The starting design was a 63-residue minibinder that laid two helices against its target, the microsporidian large ribosomal subunit protein eL22.

Target sequence: MTAASEKTTRRFTIDCTKPASDSLISPSDLGAFLQQKIKCYTGKKEKLLHINANGNIVEVDVTGGFIGKQGLKWQIGRFLHMKKLRAFIKIFAQGLDGFELRYINVEEGKEE

Starting design: NSEEDKKILRKLRKRIRKTYKKVAKLQDKAFEAGASDEVLELIAKTLMILDRAYDKVEDLLEQ

The predicted pose of the binder on its target:
């Protein structure tokens, strides 16, 4: 099994349920942003990056490892900044390859 | 010992993420300035190295 590792598909999920239920973000808009902003410099993005907004969950499939979890987190943060939501919404890890967008809890932010 | 290793790993994690942010900002600026695909690809490879290092440090901290 020596030839397959570079062609592995890594699946990320972004759970937008809370801010989407309040109409602060659109999961499809986030997906479109990610499709635009994530670059694959091999010229094969349409084959290596597949993004689907499945209800309030944005599913991001990356083949060939050209972007990882921190890179995806960076782009989600840019989306929130563009929407002027960075002060209100935090990106939490949800499992190994998942994210959840939650509101910043003021009491947790003051936690001693 | 295990506690000293975890202290070092937390410092390393913080430094990796700080460096990642700086290189990601550089990538944004290089793109806006019209840098060649070759340069942008080199920066993207650098970001992937940092991303993998971050993942590894997190794995070690979870043990």
């Amino acid at each position: 099994m020596t030839a397959a590792s570079e062609k592995t598909t890594r699946r990320f999920t972004i759970d937008c349920t809370k801010p989407a239920s309040d109409s602060l973000i659109s999961p499809s808009d986030l997906g479109a942003f990610l499709q635009q902003k994530i670059k694959c410099y091999t010229g094969k993005k349409e084959k290596l990056l597949h993004i689907n907004a499945n209800g309030n969950i944005v599913e991001v499939d990356v083949t060939g490892g050209f972007i990882g979890k921190q890179g995806l987190k960076w782009q989600i943060g840019r989306f929130l900044h563009m929407k002027k939501l960075r002060a209100f919404i935090k990106i939490f890890a949800q499992g190994l390859d998942g994210f959840e967008l939650r509101y910043i809890n003021v009491e947790e932010g003051k936690e001693e | 010992n295990s506690e000293e290793d975890k202290k070092i790993l937390r410092k390393l994690r913080k430094r990796i993420r700080k460096t990642y942010k700086k290189v990601a900002k550089l990538q944004d600026k290089a793109f806006e300035a019209g840098a060649s695909d070759e340069v942008l690809e080199l920066i993207a490879k650098t970001l992937m190295i940092l991303d993998r290092a971050y993942d590894k440090v997190e794995d070690l901290l979870e043990q």

All structures and shifts in binding described here were computed, not measured.

On binder helix 1, Y20 lay against target Q70 and G71, while K21, A24 and K25 gathered around target W74. Binder D28 paired with target R78, and binder F31 touched target K39. Helix 2 met the target's Y41 loop, set M48 against target F66 to G68, and hydrogen-bonded through D51 to the backbone of target K69 to G71. Further along, binder D55 formed a salt bridge with target R10.

## Variant 1: Y54H+E62Y

The Y54H+E62Y variant was predicted to engage the target less strongly than the starting design did. Binder Y54 had rested against target Q70, whereas binder E62 had no lasting partner. With a smaller ring at 54 and a new one at 62, the binder could not be placed reliably, so the contacts offered no explanation. The starting design remained the running best.

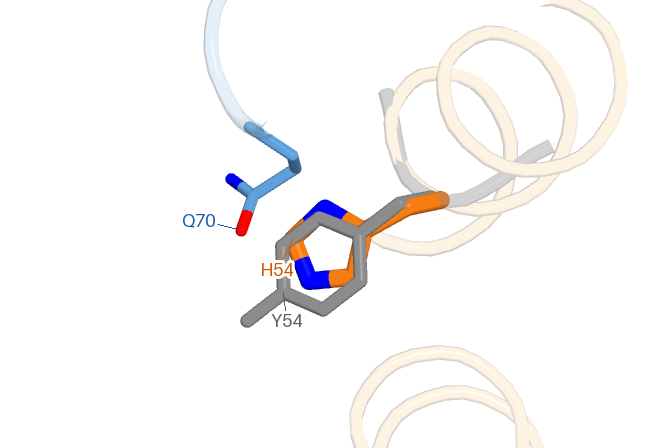
Y54H near target Q70, overlaid on the earlier pose, with the old side chain gray, the new one orange and the target blue. In every panel, a dashed line is a polar contact in that particular model; the discussion ignores those that don't recur across predictions.

## Variant 2: Y20F+E62Y

Y20F+E62Y improved predicted affinity for the target. Binder F20 kept the ring against target Q70 and G71 but gave up tyrosine's hydrogen bond to the G71 backbone, suggesting that the hydroxyl was dispensable. Binder position 62 still made no steady contact.

Elsewhere, target Y41 exchanged binder E41 and A44 for packing with Q27 and a hydrogen bond from D28, and binder F31 picked up target C40. That rearrangement may have contributed. Both changes were carried forward.

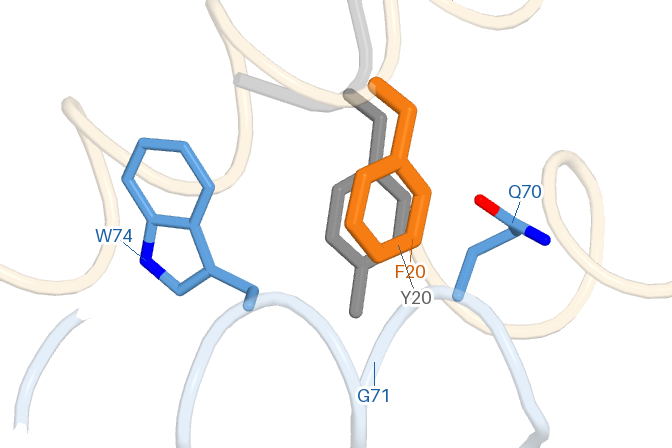
Y20F beside target Q70, G71 and W74.

## Variant 3: K25L+L40I

K25L+L40I yielded a binder expected to grip the target far less firmly than the running best. Binder K25 had lain against target W74, while binder L40 had no stable contact at this stage. No dependable pose emerged. A shorter, branched leucine may cover the indole poorly, but its effect could not be separated from that of L40I. Neither was kept.

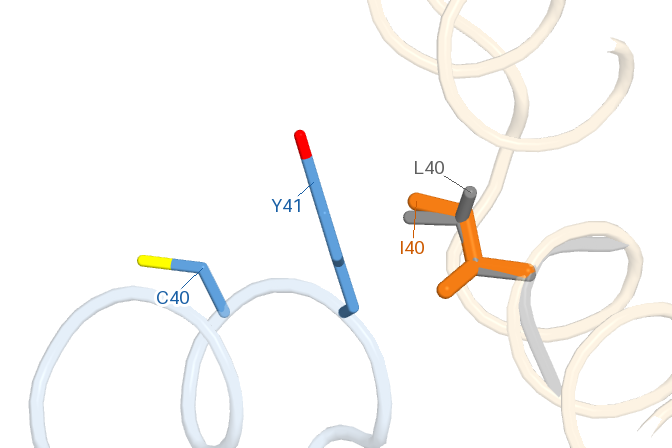
L40I overlaid on the earlier pose, near target C40 and Y41.

## Variant 4: K25R+D28F

Relative to the running best, K25R+D28F greatly weakened the modelled association. Binder D28 had hydrogen-bonded to target Y41 and paired with target R78, and a phenylalanine side chain can do neither. Arginine preserved the length and charge of the binder residue beside target W74 fairly well, making the lost acid the likelier cause. The variant's placement was uncertain, and it was dropped.

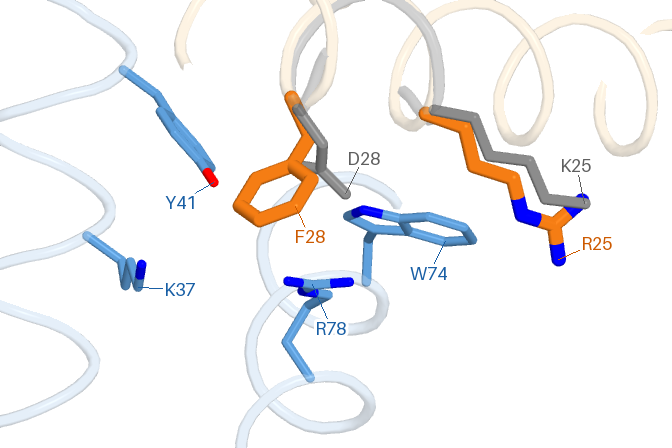
D28F and K25R on the earlier pose, with target K37, Y41, W74 and R78.

## Variant 5: F20W+M48I+D51G

The F20W+M48I+D51G variant was predicted to engage the target much less strongly than the running best did. Binder F20 had covered target Q70 and G71, M48 had lined target G65 to G68, and D51 had hydrogen-bonded to the target backbone from G68 to G71.

Glycine removes that carboxylate and tends to destabilize helices, while the bulkier tryptophan and beta-branched isoleucine could disturb packing. Without a trustworthy pose, all remained suspects, and none was retained.

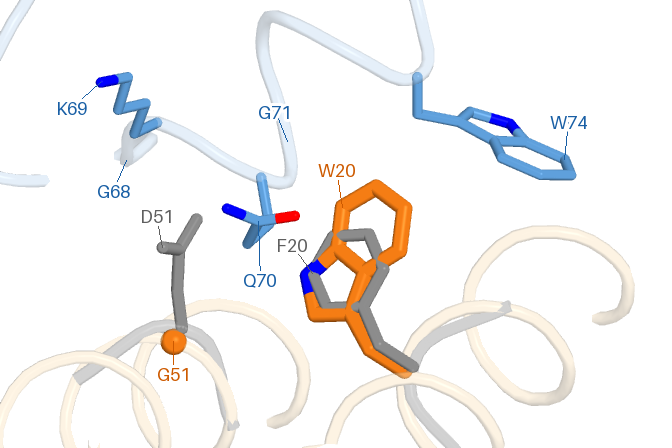
F20W and D51G on the earlier pose, with target G68 to G71 and W74.

## Variant 6: F20H+D28L

F20H+D28L sharply lowered predicted affinity and was discarded. It put a more polar ring where binder F20 had met target Q70 and G71, and removed the acid that had engaged target Y41 and R78. Either loss could have mattered, and no clear binding mode was found.

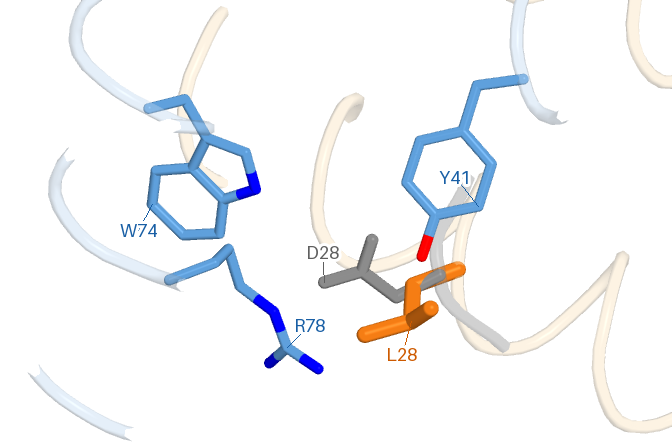
D28L superimposed on the earlier pose, beside target Y41, W74 and R78.

## Variant 7: Q27M+D55F

Q27M+D55F gave a binder with a far looser computed grip than the running best. Binder Q27 had touched target Y41, and binder D55 had paired with target R10. The new contacts were unresolved, but phenylalanine cannot balance arginine's charge, so losing the salt bridge plausibly contributed. Both changes were left behind.

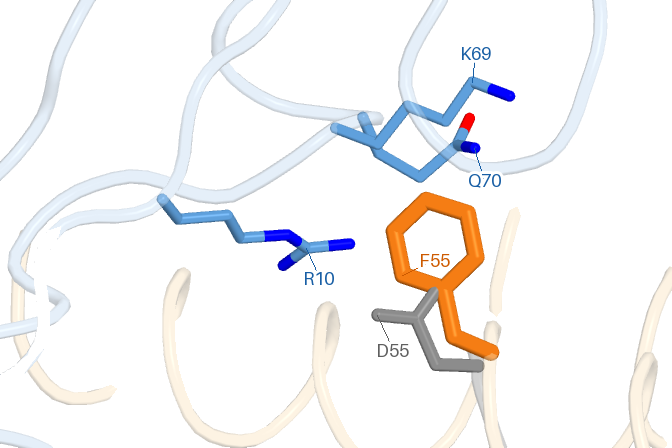
D55F on the earlier pose, with target R10, K69 and Q70.

## Variant 8: K25R+D28E+Y54H

Relative to the running best, K25R+D28E+Y54H strengthened the predicted association. Binder R25 stayed against target W74. Binder E28, one methylene longer than aspartate, kept the salt bridge to target R78 and traded the hydrogen bond with target Y41 for packing and a hydrogen bond with W74. Binder H54 still lay against target Q70 and now hydrogen-bonded to it too.

All three were carried forward, with none isolated as the cause. K25R and Y54H had each appeared in a losing pair, a reminder that a poor combination does not condemn every member.

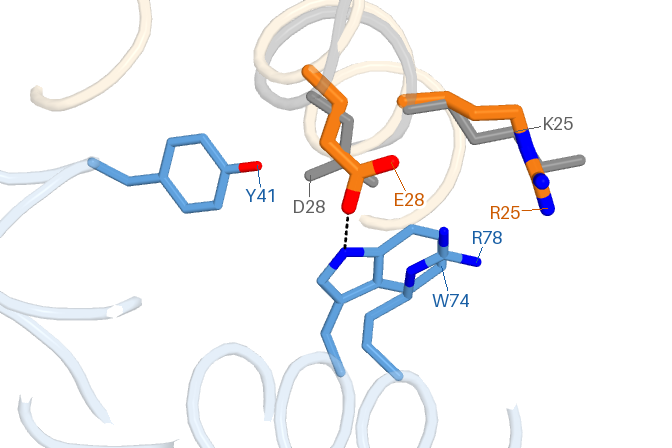
D28E and K25R with target Y41, W74 and R78.

## Variant 9: E41S+M48L

The E41S+M48L variant was modelled as engaging the target more strongly than the running best did. Binder M48 had by then been touching only target G65 and F66, and L48 reached I67 as well. Leucine is hydrophobic, suits helices and is less flexible than methionine, which may have helped it settle against this loop. Binder position 41 had no persistent contact before or after, though an indirect effect was possible. Both changes were kept.

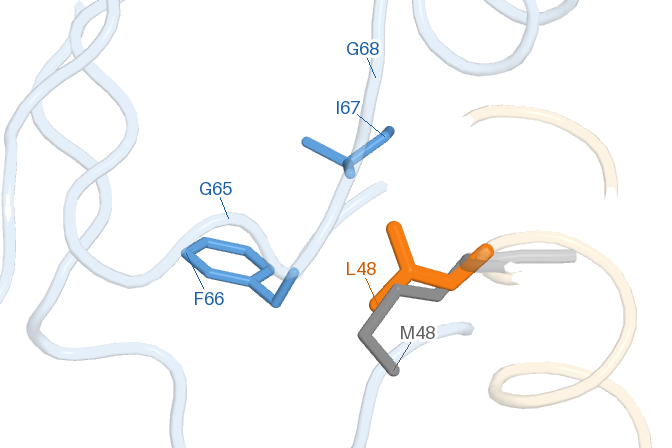
M48L beside target G65, F66, I67 and G68.

## Variant 10: L48A+D51S

L48A+D51S severely weakened predicted affinity, leaving the running best unchanged. Alanine removed most of the binder side chain that had covered target G65 to I67. Serine can hydrogen-bond, but it is shorter than aspartate and neutral, so it probably could not replace binder D51 along the target backbone. No convincing pose was available to show which loss mattered more.

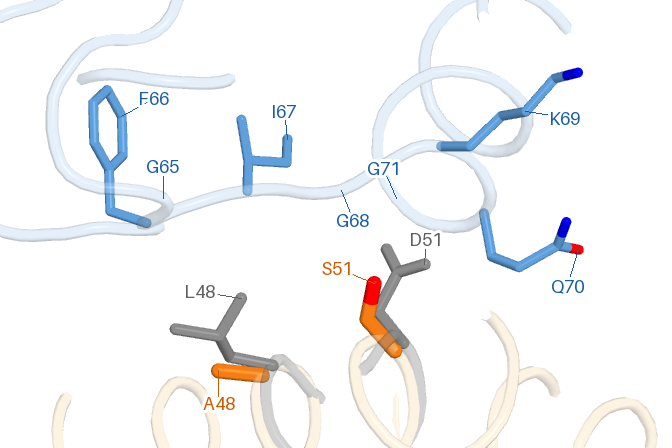
D51S and L48A on the earlier pose, along target G65 to G71.

## Variant 11: E28T+D51Q

E28T+D51Q yielded a binder predicted to hold the target far less firmly than the running best. Binder E28 had contacted target Y41, W74 and R78, and threonine lacks both its reach and its charge. Binder D51 sat at the start of a target helix, where exposed backbone NH groups tend to favor a carboxylate over a neutral amide like glutamine. Both explanations were inferences, since the variant had no well-defined placement. It was set aside.

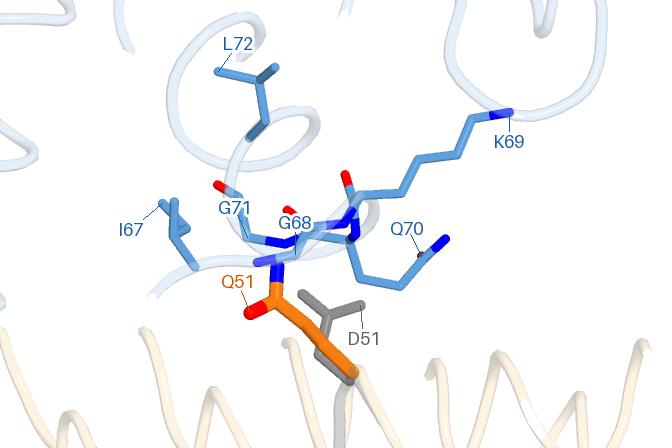
D51Q overlaid on the earlier pose, with target I67 to L72.

## Variant 12: F20L+L40E

Compared with the running best, F20L+L40E greatly weakened the computed association. Leucine lacks the flat face that binder F20 had presented to target Q70 and G71. Binder L40 had no regular partner, although adding a charge there need not have been harmless. The binding geometry was uncertain, and neither change was adopted.

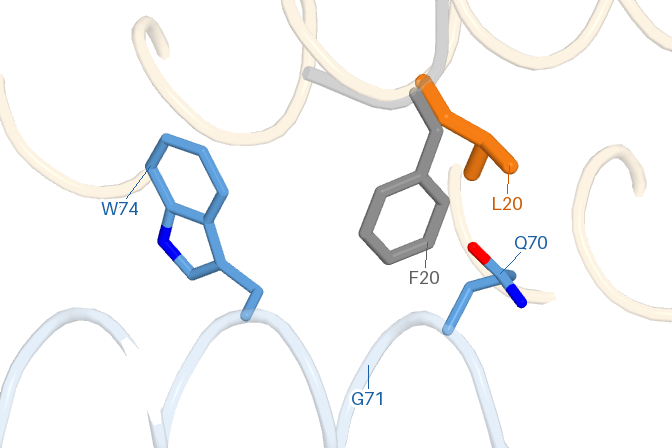
F20L on the earlier pose, near target Q70, G71 and W74.

## Variant 13: A24F+L40I

The A24F+L40I variant was expected to engage the target much less strongly than the running best did. Binder A24 had touched target W74 with just a methyl group, so a phenyl ring may have crowded the site, though no reliable pose confirmed this. Binder L40 had lacked a steady contact, but L40I had now featured in two large losses and could not be cleared. The pair was dropped.

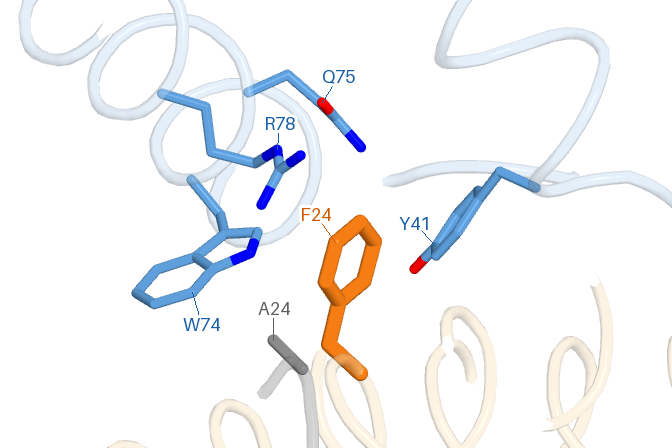
A24F among target Y41, W74, Q75 and R78.

## Variant 14: D51L+H54T

D51L+H54T cut predicted affinity steeply and was not retained. Leucine roughly resembles aspartate in shape, but its side chain cannot accept the hydrogen bonds that binder D51 had made with the target backbone. Threonine also removed the binder ring resting on target Q70. Covering backbone donors without satisfying them would be costly, although the new arrangement could not be established.

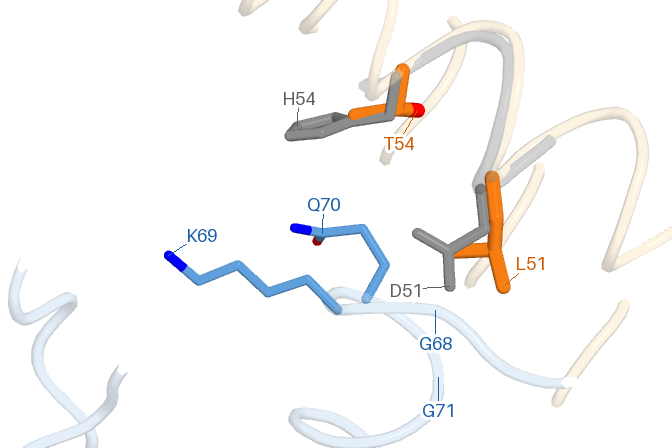
D51L and H54T on the earlier pose, beside target G68 to G71.

## Variant 15: R25Y+F31D

R25Y+F31D yielded a binder predicted to grip the target more firmly than the running best. Binder Y25 maintained the packing against target W74, now with an aromatic ring. Binder F31 had lain against target C40 and Y41, whereas D31 formed a salt bridge with target K39.

Target Y41 also left binder Q27 and met binder L40, S41 and A44. The charge pair, the ring and this repacking could each have helped. Both changes were carried forward.

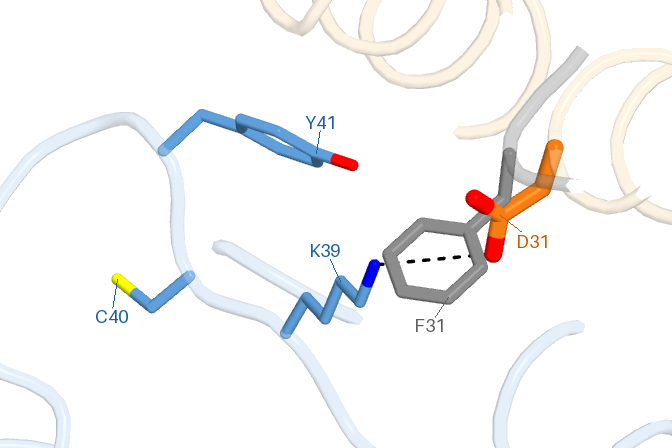
F31D with target K39, C40 and Y41.

## Variant 16: H54S+D55Y

Relative to the running best, H54S+D55Y greatly weakened the modelled association. Serine offered less surface where binder H54 had met target Q70, and tyrosine removed the charge that binder D55 had paired with target R10. The pose was doubtful, but the result echoed the earlier variant with an aromatic at 55. Neither change was kept.

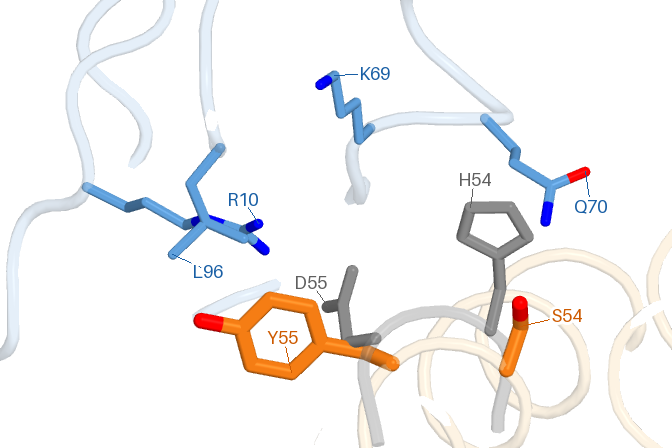
D55Y and H54S with target R10, K69, Q70 and L96.

## The best design and what the target favors

Variant 15 was the overall best, with far better predicted binding than the start and a confidently modelled interface. It carried Y20F+K25Y+D28E+F31D+E41S+M48L+Y54H+E62Y.

Final design: NSEEDKKILRKLRKRIRKTFKKVAYLQEKADEAGASDEVLSLIAKTLLILDRAHDKVEDLLYQ

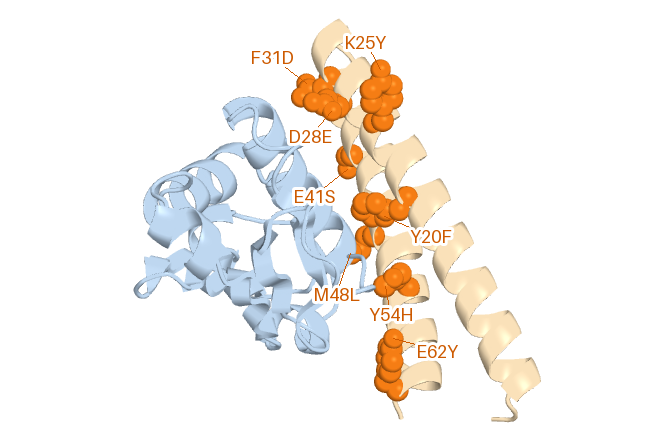
The whole final complex, with the target pale blue, the binder pale orange and side chains that differ from the start as orange spheres.

The predictions favored well-placed acids on the binder: D51 against the backbone of target G68 to G71, E28 at target R78, D31 at target K39 and D55 at target R10. Every variant that removed the acid at 28, 51 or 55 fared far worse, although each carried other changes too.

For packing, they favored a phenyl ring at binder position 20 over target Q70 and G71, and a small A24 flanked by K21 and Y25 against target W74. On binder helix 2, L48 covered target G65 to I67, H54 met target Q70, and L40, S41 and A44 lined target Y41. Binder Y62 came along without a demonstrated role.

The predictions argued against combinations that neutralized those acids, enlarged binder A24, replaced L40, shortened L48, removed the ring at 54, or exchanged F20 for tryptophan, histidine or leucine. What they favored overall was closely fitted packing, with carboxylates facing the target's basic side chains and exposed helix backbone.